Q: Two sequences to begin with. The target is an outer membrane lipoprotein, a BamD-like domain-containing protein from an unclassified Elusimicrobiota: MKKINTLKRLACALLLLSAGLLSGCSLNRTAARVTSGVIHRGLPSVYSQEDPQYVKEALPANLQLMEILLTSHPDNKRLLTNTAQGFCGYALLFLEDGNPVRASGFYKKGEIYSARALKGAAPVAAKKTDLAPLFWNTFCKALYININRDDPEAVAELPTLEPAIEKLLELDPSYYYNGPRTLMGAYYSIRPRMFGGDPDKARAHFELALKGGGEHFLMNRLMYAKLGAVAAQDQELFENLLNYIISAETREGETRLPDEVAKIKAKKLLEAKDELF
The starting binder is a 94-residue helical minibinder: DIDEDIKKIIKILKKVEGKKEAERYEKRLERARENGNLERFFKRLFNILKQMKYWVRAFTRKNSGEKKEILEIAKEVKKLYIRLERRFRRRRRR

Modelled complex:
């Protein structure tokens, strides 16, 4: 009697579990959830690569695969956010210096995908759960504007960055190696003084970006040199920041790839000193 | 002459970017004179003036608050750009 009732309860539980699994998911949505999770957990291995050329050659194919997955799962927030990060990271690391037209296209793709992850919400309405897509949307936008300063439509978007960056600072100023601090430093650097630029405010934010979790992320120092030191016309600061990057030992972990690229960029940027000062 | 055109652009840069930036371009003008690079330096400053036109246009379209200083600089940038664009095209045809 007890054994038969226990078996019936086990059989009912297995049936309910089976029915719930089948009725709760389509194959395409289940595949997107699993694939999105694998991509998200695997991103550290991409950013831990010591060989930038390997990533430069491999990542475009992976970005295209992510876009293919998004045609079946257009509202997957994590996949959208990771895709935005991938496009804008690739453009910053590998395209911007040699192919700014193509970099602009990649930044625009990243902006579009991250905006979908936010479902068109205004930055002031962003919640803690929107931190990542808001950051990457703002990051992509800022970089697009920075390389398109001769386009009035791009320049006209610049004021929209301030409330977004302020929201990021409210939610988590330490996100992505103090990324919101670097973004605010860049914001005050790329504007002419008459139009709201402020090299002293830029410097203050960049100095905060170099503390704590951002101290060893060499791209923070590269941005400080490229944008902040140039805006301030402080050649000594510029050279000190770049020489630090060039001489630094790259660390194992998720900053390895961007640190290796930052060293390459720092050497080139230092060679261009006379064009900047 | 090209040297005078460069000085006019630098005068506008002083208003937009401030004294320190303008002094940087004055130093580069002296190096360009010494090195015979005035044409290359003019092309660079002309492109900066072109970018400045876009900054001025973007901010005047978005700001209905009637910032008189910005509007006056917008007129100066527009006038100088139009005048120099014609002279820049003539130099390229040569």
Which part of the target matters here?

A: A patch built from helices and the loops between them: Arg149 to Pro159, Ile190 to Phe195, Ala231 to Gln235, and Asp274 to Phe277. It mixes greasy residues (Val155, Leu158, Met194, Phe195) with acids (Asp150, Asp274, Glu275) and two arginines (Arg191, Arg193). Every structure and every effect described here comes from a structure prediction model; nobody has measured binding. The starting binder has no dependable predicted placement on the target, so its contacts can't be read.

Q: Take V56L in helix 3, R61K in the loop after it and I73V in helix 4, all on the binder. Might this variant be expected to bind the target more poorly?

A: No; binding should be similar, so the working design stays as it is. There is still no dependable pose. Each new residue resembles the old one in character, which may be why little changes.

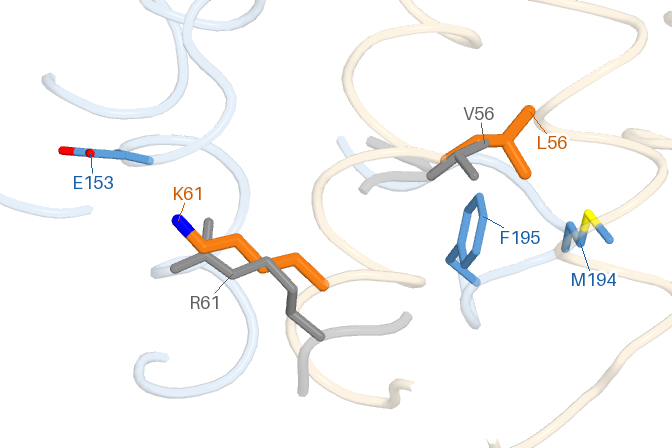
Close-up of V56L and R61K, old side chains gray and new ones orange, with the target's Glu153, Met194 and Phe195 in blue. The close-ups each come from a single predicted structure, whose polar contacts are dashed; the text goes by what most predictions agree on, which may be fewer bonds.

Q: Next, E17V in helix 1, R61H in the loop and E69Y in helix 4, again with no old contacts to read. Which direction does binding move?

A: Downward, in the prediction, and the edits are dropped. Two acids and a base are lost together, but without a settled pose the contacts can't say which loss matters.

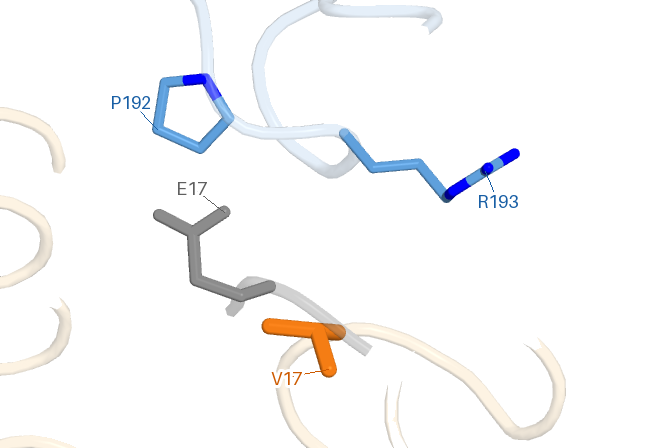
Close-up of E17V, with the target's Pro192 and Arg193.

Q: Now a single edit, A58R, in the middle of helix 3. Characterise its effect on binding to the target.

A: Unfavourable: predicted binding suffers, and Ala58 is kept. The pose remains unsettled. Arginine is far bulkier than alanine and carries a charge, so crowding is a possible cause, though not one the model shows.

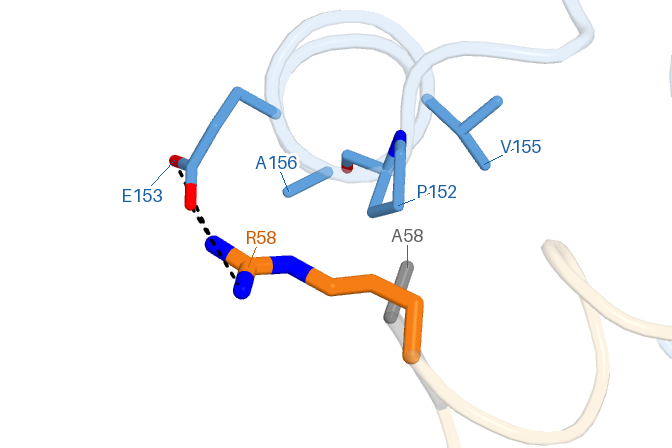
Close-up of A58R, with the target's Pro152, Glu153, Val155 and Ala156.

Q: K20E in helix 2, with R44N and F59M in helix 3. Might this variant be expected to bind more poorly?

A: No; binding should be about the same, and the working design is unchanged. No contacts can be read before or after, so they can't explain why a charge reversal, a lost charge and a lost ring leave the prediction flat.

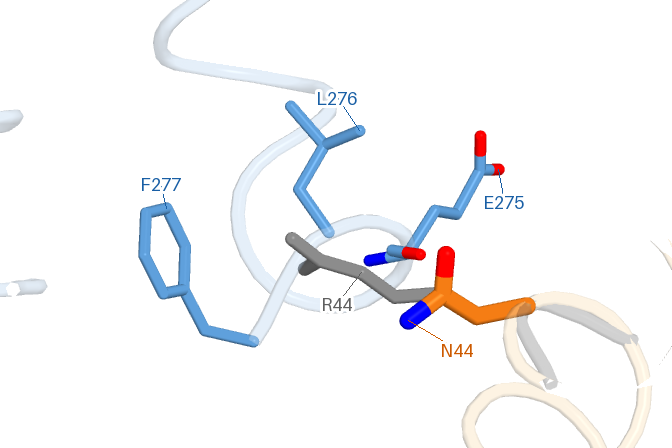
Close-up of R44N, the old binder laid onto the new pose, with the target's Glu275, Leu276 and Phe277.

Q: K15Y in helix 1, E21L in helix 2 and Y54M in helix 3. Which direction does binding move with these?

A: Upward, by a large predicted margin, and all three edits are carried forward. A readable interface now appears: Tyr15 grazes the target's Met194, Leu21 rests against Ala232 and Gln233, and Met54 lies on Asp150 and Pro152. Swapping two charged side chains for largely nonpolar ones probably suits these surfaces, but the three edits can't be separated.

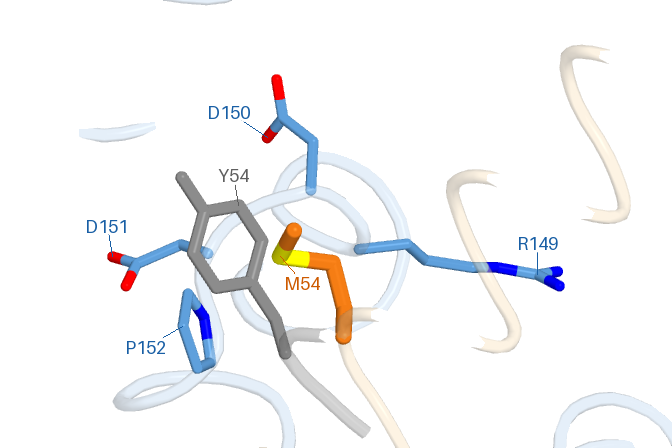
Close-up of Y54M, with the target's Arg149, Asp150, Asp151 and Pro152.

Q: On that working design, M54R, A58P and E69D. Met54 touches Asp150 and Pro152, Ala58 sits against Val155 and Ala156, and Glu69 lies along Met194. Characterise the effect.

A: Strongly unfavourable: predicted binding suffers badly, and the edits are rejected. The dependable pose is gone, along with all those contacts. Proline tends to disrupt a helix, so A58P is a plausible culprit, but it is not isolated.

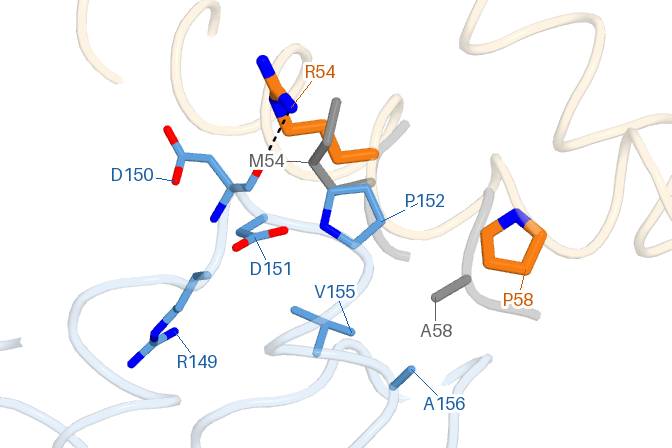
Close-up of M54R and A58P, with the target's Arg149, Asp150, Asp151, Pro152, Val155 and Ala156.

Q: A32Y alone, in helix 2, where Ala32 has no steady contact. Might it be expected to bind more poorly?

A: Yes, poorer binding is expected, and Ala32 stays. Yet Tyr32 does find the target: its side chain hydrogen-bonds to the backbone of Phe277 and rests against that residue. Elsewhere, Trp55 loses Leu158 and Ile70 loses Met194. Those losses may outweigh the gain, though other polar contacts also form, so the explanation is uncertain.

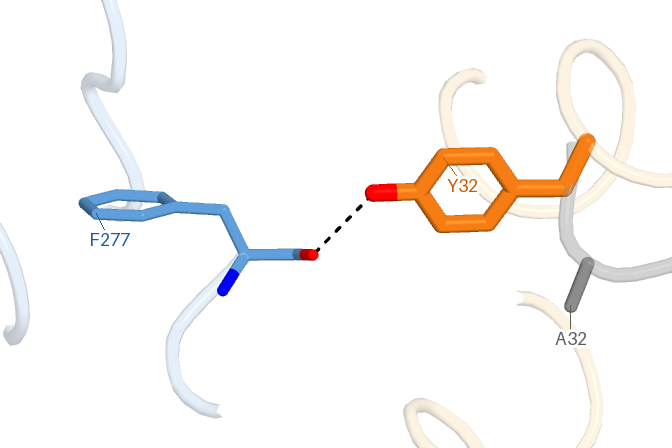
Close-up of A32Y, with the target's Phe277.

Q: Y25N in helix 2, with M54Y and W55K in helix 3. Tyr25 covers Gln233, Met54 meets Asp150 and Pro152, and Trp55 nestles among Val155, Leu158, Arg191, Pro192 and Phe195. Which direction does binding move?

A: Sharply downward, by prediction, so none is kept. No dependable pose survives. Lysine would put a positive charge among greasy residues and beside Arg191, a likely problem, although the other two edits may contribute.

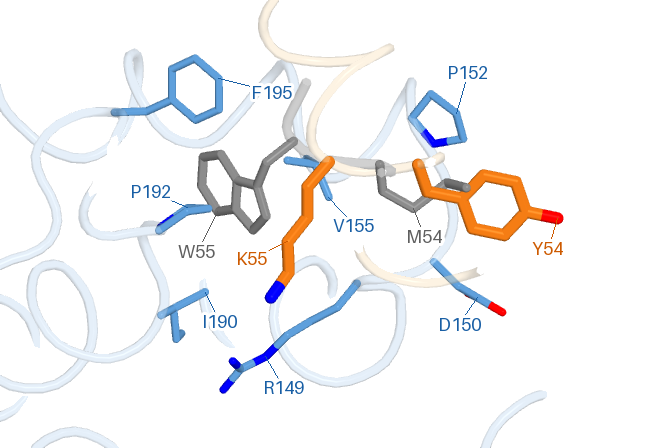
Close-up of W55K and M54Y, with the target's Arg149, Asp150, Pro152, Val155, Ile190, Pro192 and Phe195.

Q: Y15F and E17K in helix 1, plus L21E in helix 2. Tyr15 only grazes Met194, and Leu21 rests on Ala232 and Gln233. Glu17 touches Pro192 and hydrogen-bonds to Arg193 through its own backbone, while its side chain bonds to Arg193's backbone. Characterise the effect.

A: Unfavourable, and heavily so: predicted binding drops and the working design stands. The contacts vanish with the pose. E17K brings a positive charge close to Arg193, which may repel it, but no single edit can be blamed.

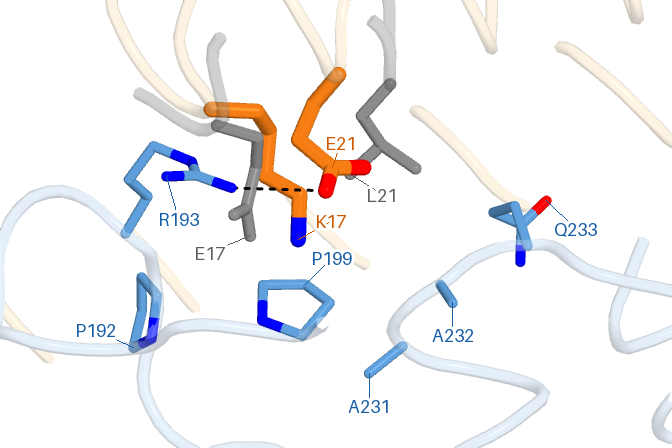
Close-up of L21E and E17K, with the target's Pro192, Arg193, Pro199, Ala231, Ala232 and Gln233.

Q: M54Q alone, replacing the methionine that lies on Asp150 and Pro152. Might this variant be expected to bind more poorly?

A: No; binding should be similar, and Met54 remains. Gln54 keeps both contacts, though Leu21 loses Ala232 elsewhere. The two side chains are close in length, which may be why one substitutes for the other.

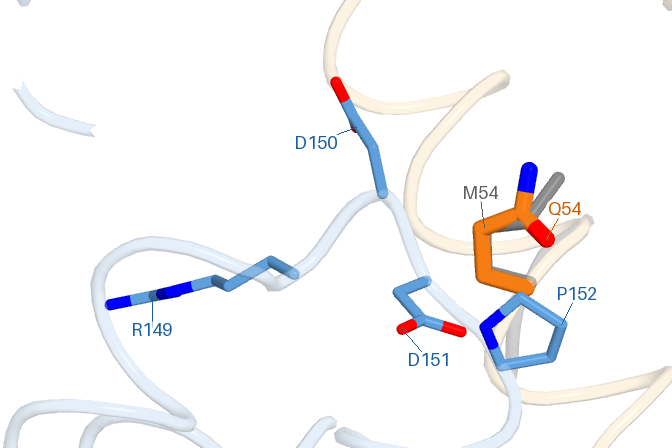
Close-up of M54Q, with the target's Arg149, Asp150, Asp151 and Pro152.

Q: W55F alone, at the helix 3 position surrounded by Val155, Leu158, Arg191, Pro192 and Phe195. Which direction does binding move?

A: Upward, plainly, in the prediction, and Phe55 joins the working design. It touches the same five residues, while the binder's Arg40 newly reaches Glu275. Perhaps the smaller ring fits more easily while staying aromatic and nonpolar.

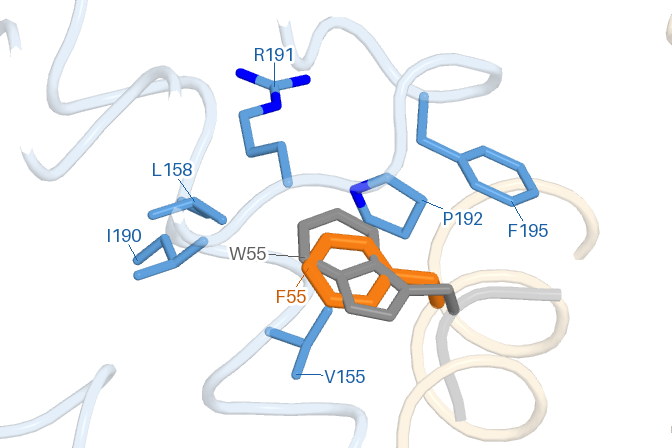
Close-up of W55F, with the target's Val155, Leu158, Ile190, Arg191, Pro192 and Phe195.

Q: From there, E17D, F55K and F59M. Glu17 still holds Pro192 and Arg193, Phe55 has its five neighbours, and Phe59 lies against Phe195. Characterise the effect.

A: Very unfavourable: predicted binding falls far, and all three are discarded. The pose is no longer dependable. A charged lysine in place of Phe55 is again the likeliest trouble, but E17D and F59M came with it.

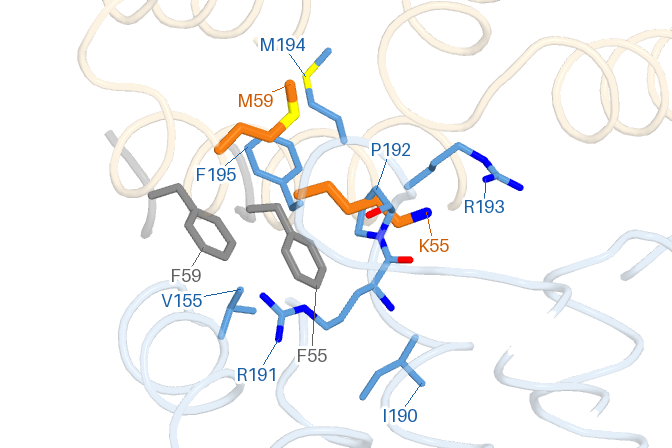
Close-up of F55K and F59M, the variant laid onto the earlier design's pose, with the target's Val155, Ile190, Arg191, Pro192, Arg193, Met194 and Phe195.

Q: L21F alone, where Leu21 rests on Ala232 and Gln233. Might it be expected to bind more poorly?

A: Yes, much poorer binding is expected, and Leu21 stays. Phe21 still meets Gln233 but not Ala232; nearby, Tyr25 loses Gln233 and Arg40 loses Glu275. Both residues are nonpolar, so the ring's extra bulk is the likelier problem.

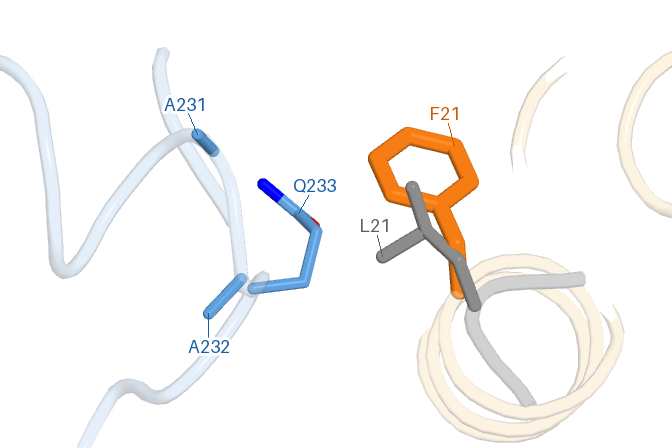
Close-up of L21F, with the target's Ala231, Ala232 and Gln233.

Q: E17R, with R44E and F59Y in helix 3. Glu17 holds Pro192 and Arg193, Arg44 makes light contact with Val230, Gln233, Glu275 and Leu276, and Phe59 covers Phe195. Which direction does binding move?

A: Downward, by a large predicted margin, so the working design is untouched. The pose is lost. Both charge reversals set like beside like, Arg17 near Arg193 and Glu44 near Glu275, which may explain much of it; F59Y's share is unknown.

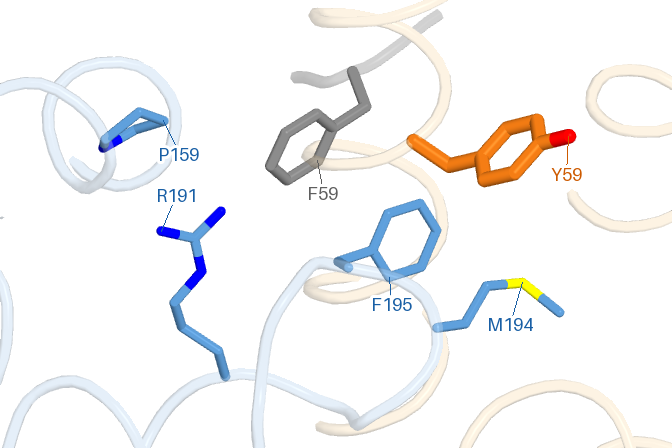
Close-up of F59Y, the variant laid onto the earlier design's pose, with the target's Pro159, Arg191, Met194 and Phe195.

Q: K20E and A32Y in helix 2, with M52Y in helix 3. None of the old residues has a steady contact. Characterise the effect.

A: Highly favourable: predicted binding improves greatly, and all three edits are carried forward. Tyr32's side chain hydrogen-bonds to the backbones of Asp274 and Phe277, and Tyr52 covers Pro192. Glu20 touches nothing steadily. Tyrosine can offer both a ring and a polar group, which may suit these spots. Still, A32Y alone looked worse when Trp55 was present, so its value seems to depend on its surroundings.

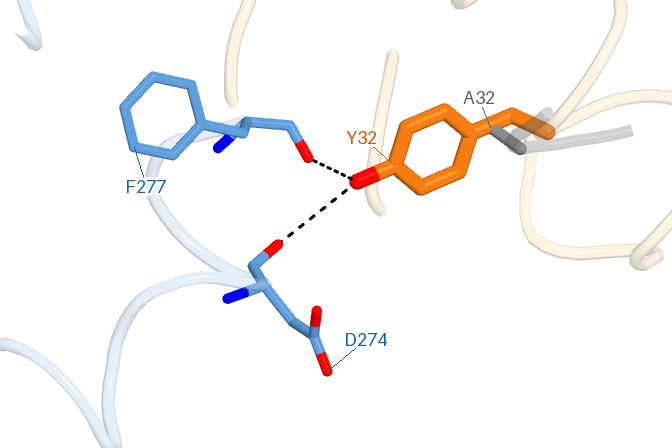
Close-up of A32Y, with the target's Asp274 and Phe277.

Q: V16M in helix 1, K50Y in helix 3 and I73V in helix 4. Val16 shares a backbone hydrogen bond with Met194 and lies on Phe195, Lys50 only brushes Asp150, and Ile73 rests against Met194. Might this variant be expected to bind more poorly?

A: Yes, far poorer binding is expected, and the edits are refused. Oddly, Met16 and Tyr50 make at least as much contact as before. Val73 loses Met194, perhaps because it is shorter, and Tyr32 loses Asp274. Those losses alone don't account for so large a drop.

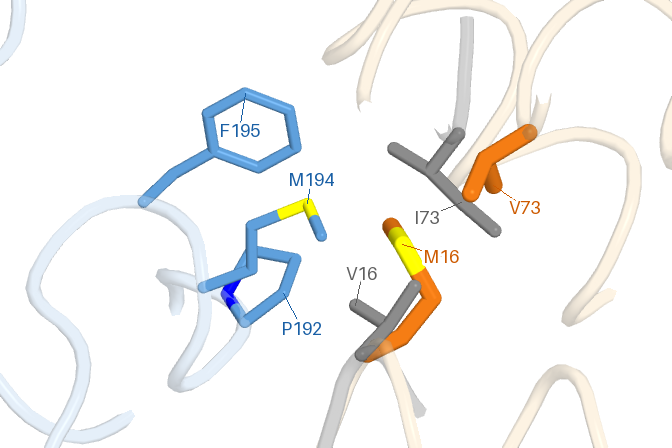
Close-up of V16M and I73V, with the target's Pro192, Met194 and Phe195.

Q: R28A alone, in helix 2. Arg28 hydrogen-bonds to both the backbone and side chain of Gln233, and lies across Gln233 and Phe277. Which direction does binding move?

A: Far downward, in the prediction, so Arg28 is retained. Ala28 has no steady contact. Leu21, Arg44 and Ala58 pick up new ones, but apparently not enough to compensate. Alanine is too short and nonpolar to replace arginine's hydrogen bonds.

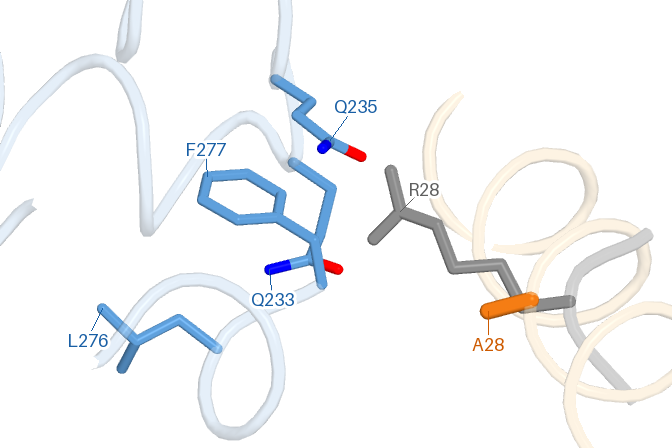
Close-up of R28A, with the target's Gln233, Gln235, Leu276 and Phe277.

Q: Which design stands as the overall best?

A: The one carrying K15Y, K20E, E21L, A32Y, M52Y, Y54M and W55F, predicted to bind far better than the start, in a pose the model now holds with confidence: DIDEDIKKIIKILKYVEGKELAERYEKRLERYRENGNLERFFKRLFNILKQYKMFVRAFTRKNSGEKKEILEIAKEVKKLYIRLERRFRRRRRR

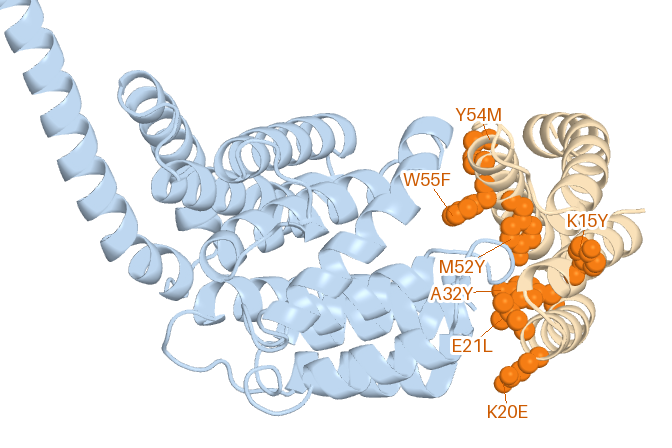
The whole final complex, target pale blue and binder pale orange, with side chains that differ from the start as orange spheres.

Q: What, then, does this target want from a binder?

A: The predictions favor a nonpolar ring at position 55, among Val155, Leu158, Pro192 and Phe195. Phenylalanine does better than tryptophan, and both variants with lysine there fail. Position 21 favors leucine: phenylalanine alone is much worse, and returning to glutamate fails in company. Arg28 is the clearest polar anchor, holding Gln233.

Position 54 accepts methionine or glutamine against Asp150 and Pro152. Small Ala58 looks worth keeping, since arginine there scores worse even before a pose exists. Glu17 also seems best left alone near Pro192 and Arg193; every variant that changes it does worse, though always alongside other edits. Tyrosines at 32 and 52 look useful together in the final setting, reaching Asp274, Phe277 and Pro192, but their separate shares are unknown.

What the predictions advise against is charge in the greasy pocket, extra bulk at position 21, and loss of Arg28. Proline within helix 3 and like charges facing Arg193 or Glu275 are reasonable suspects too, but none has been tested alone.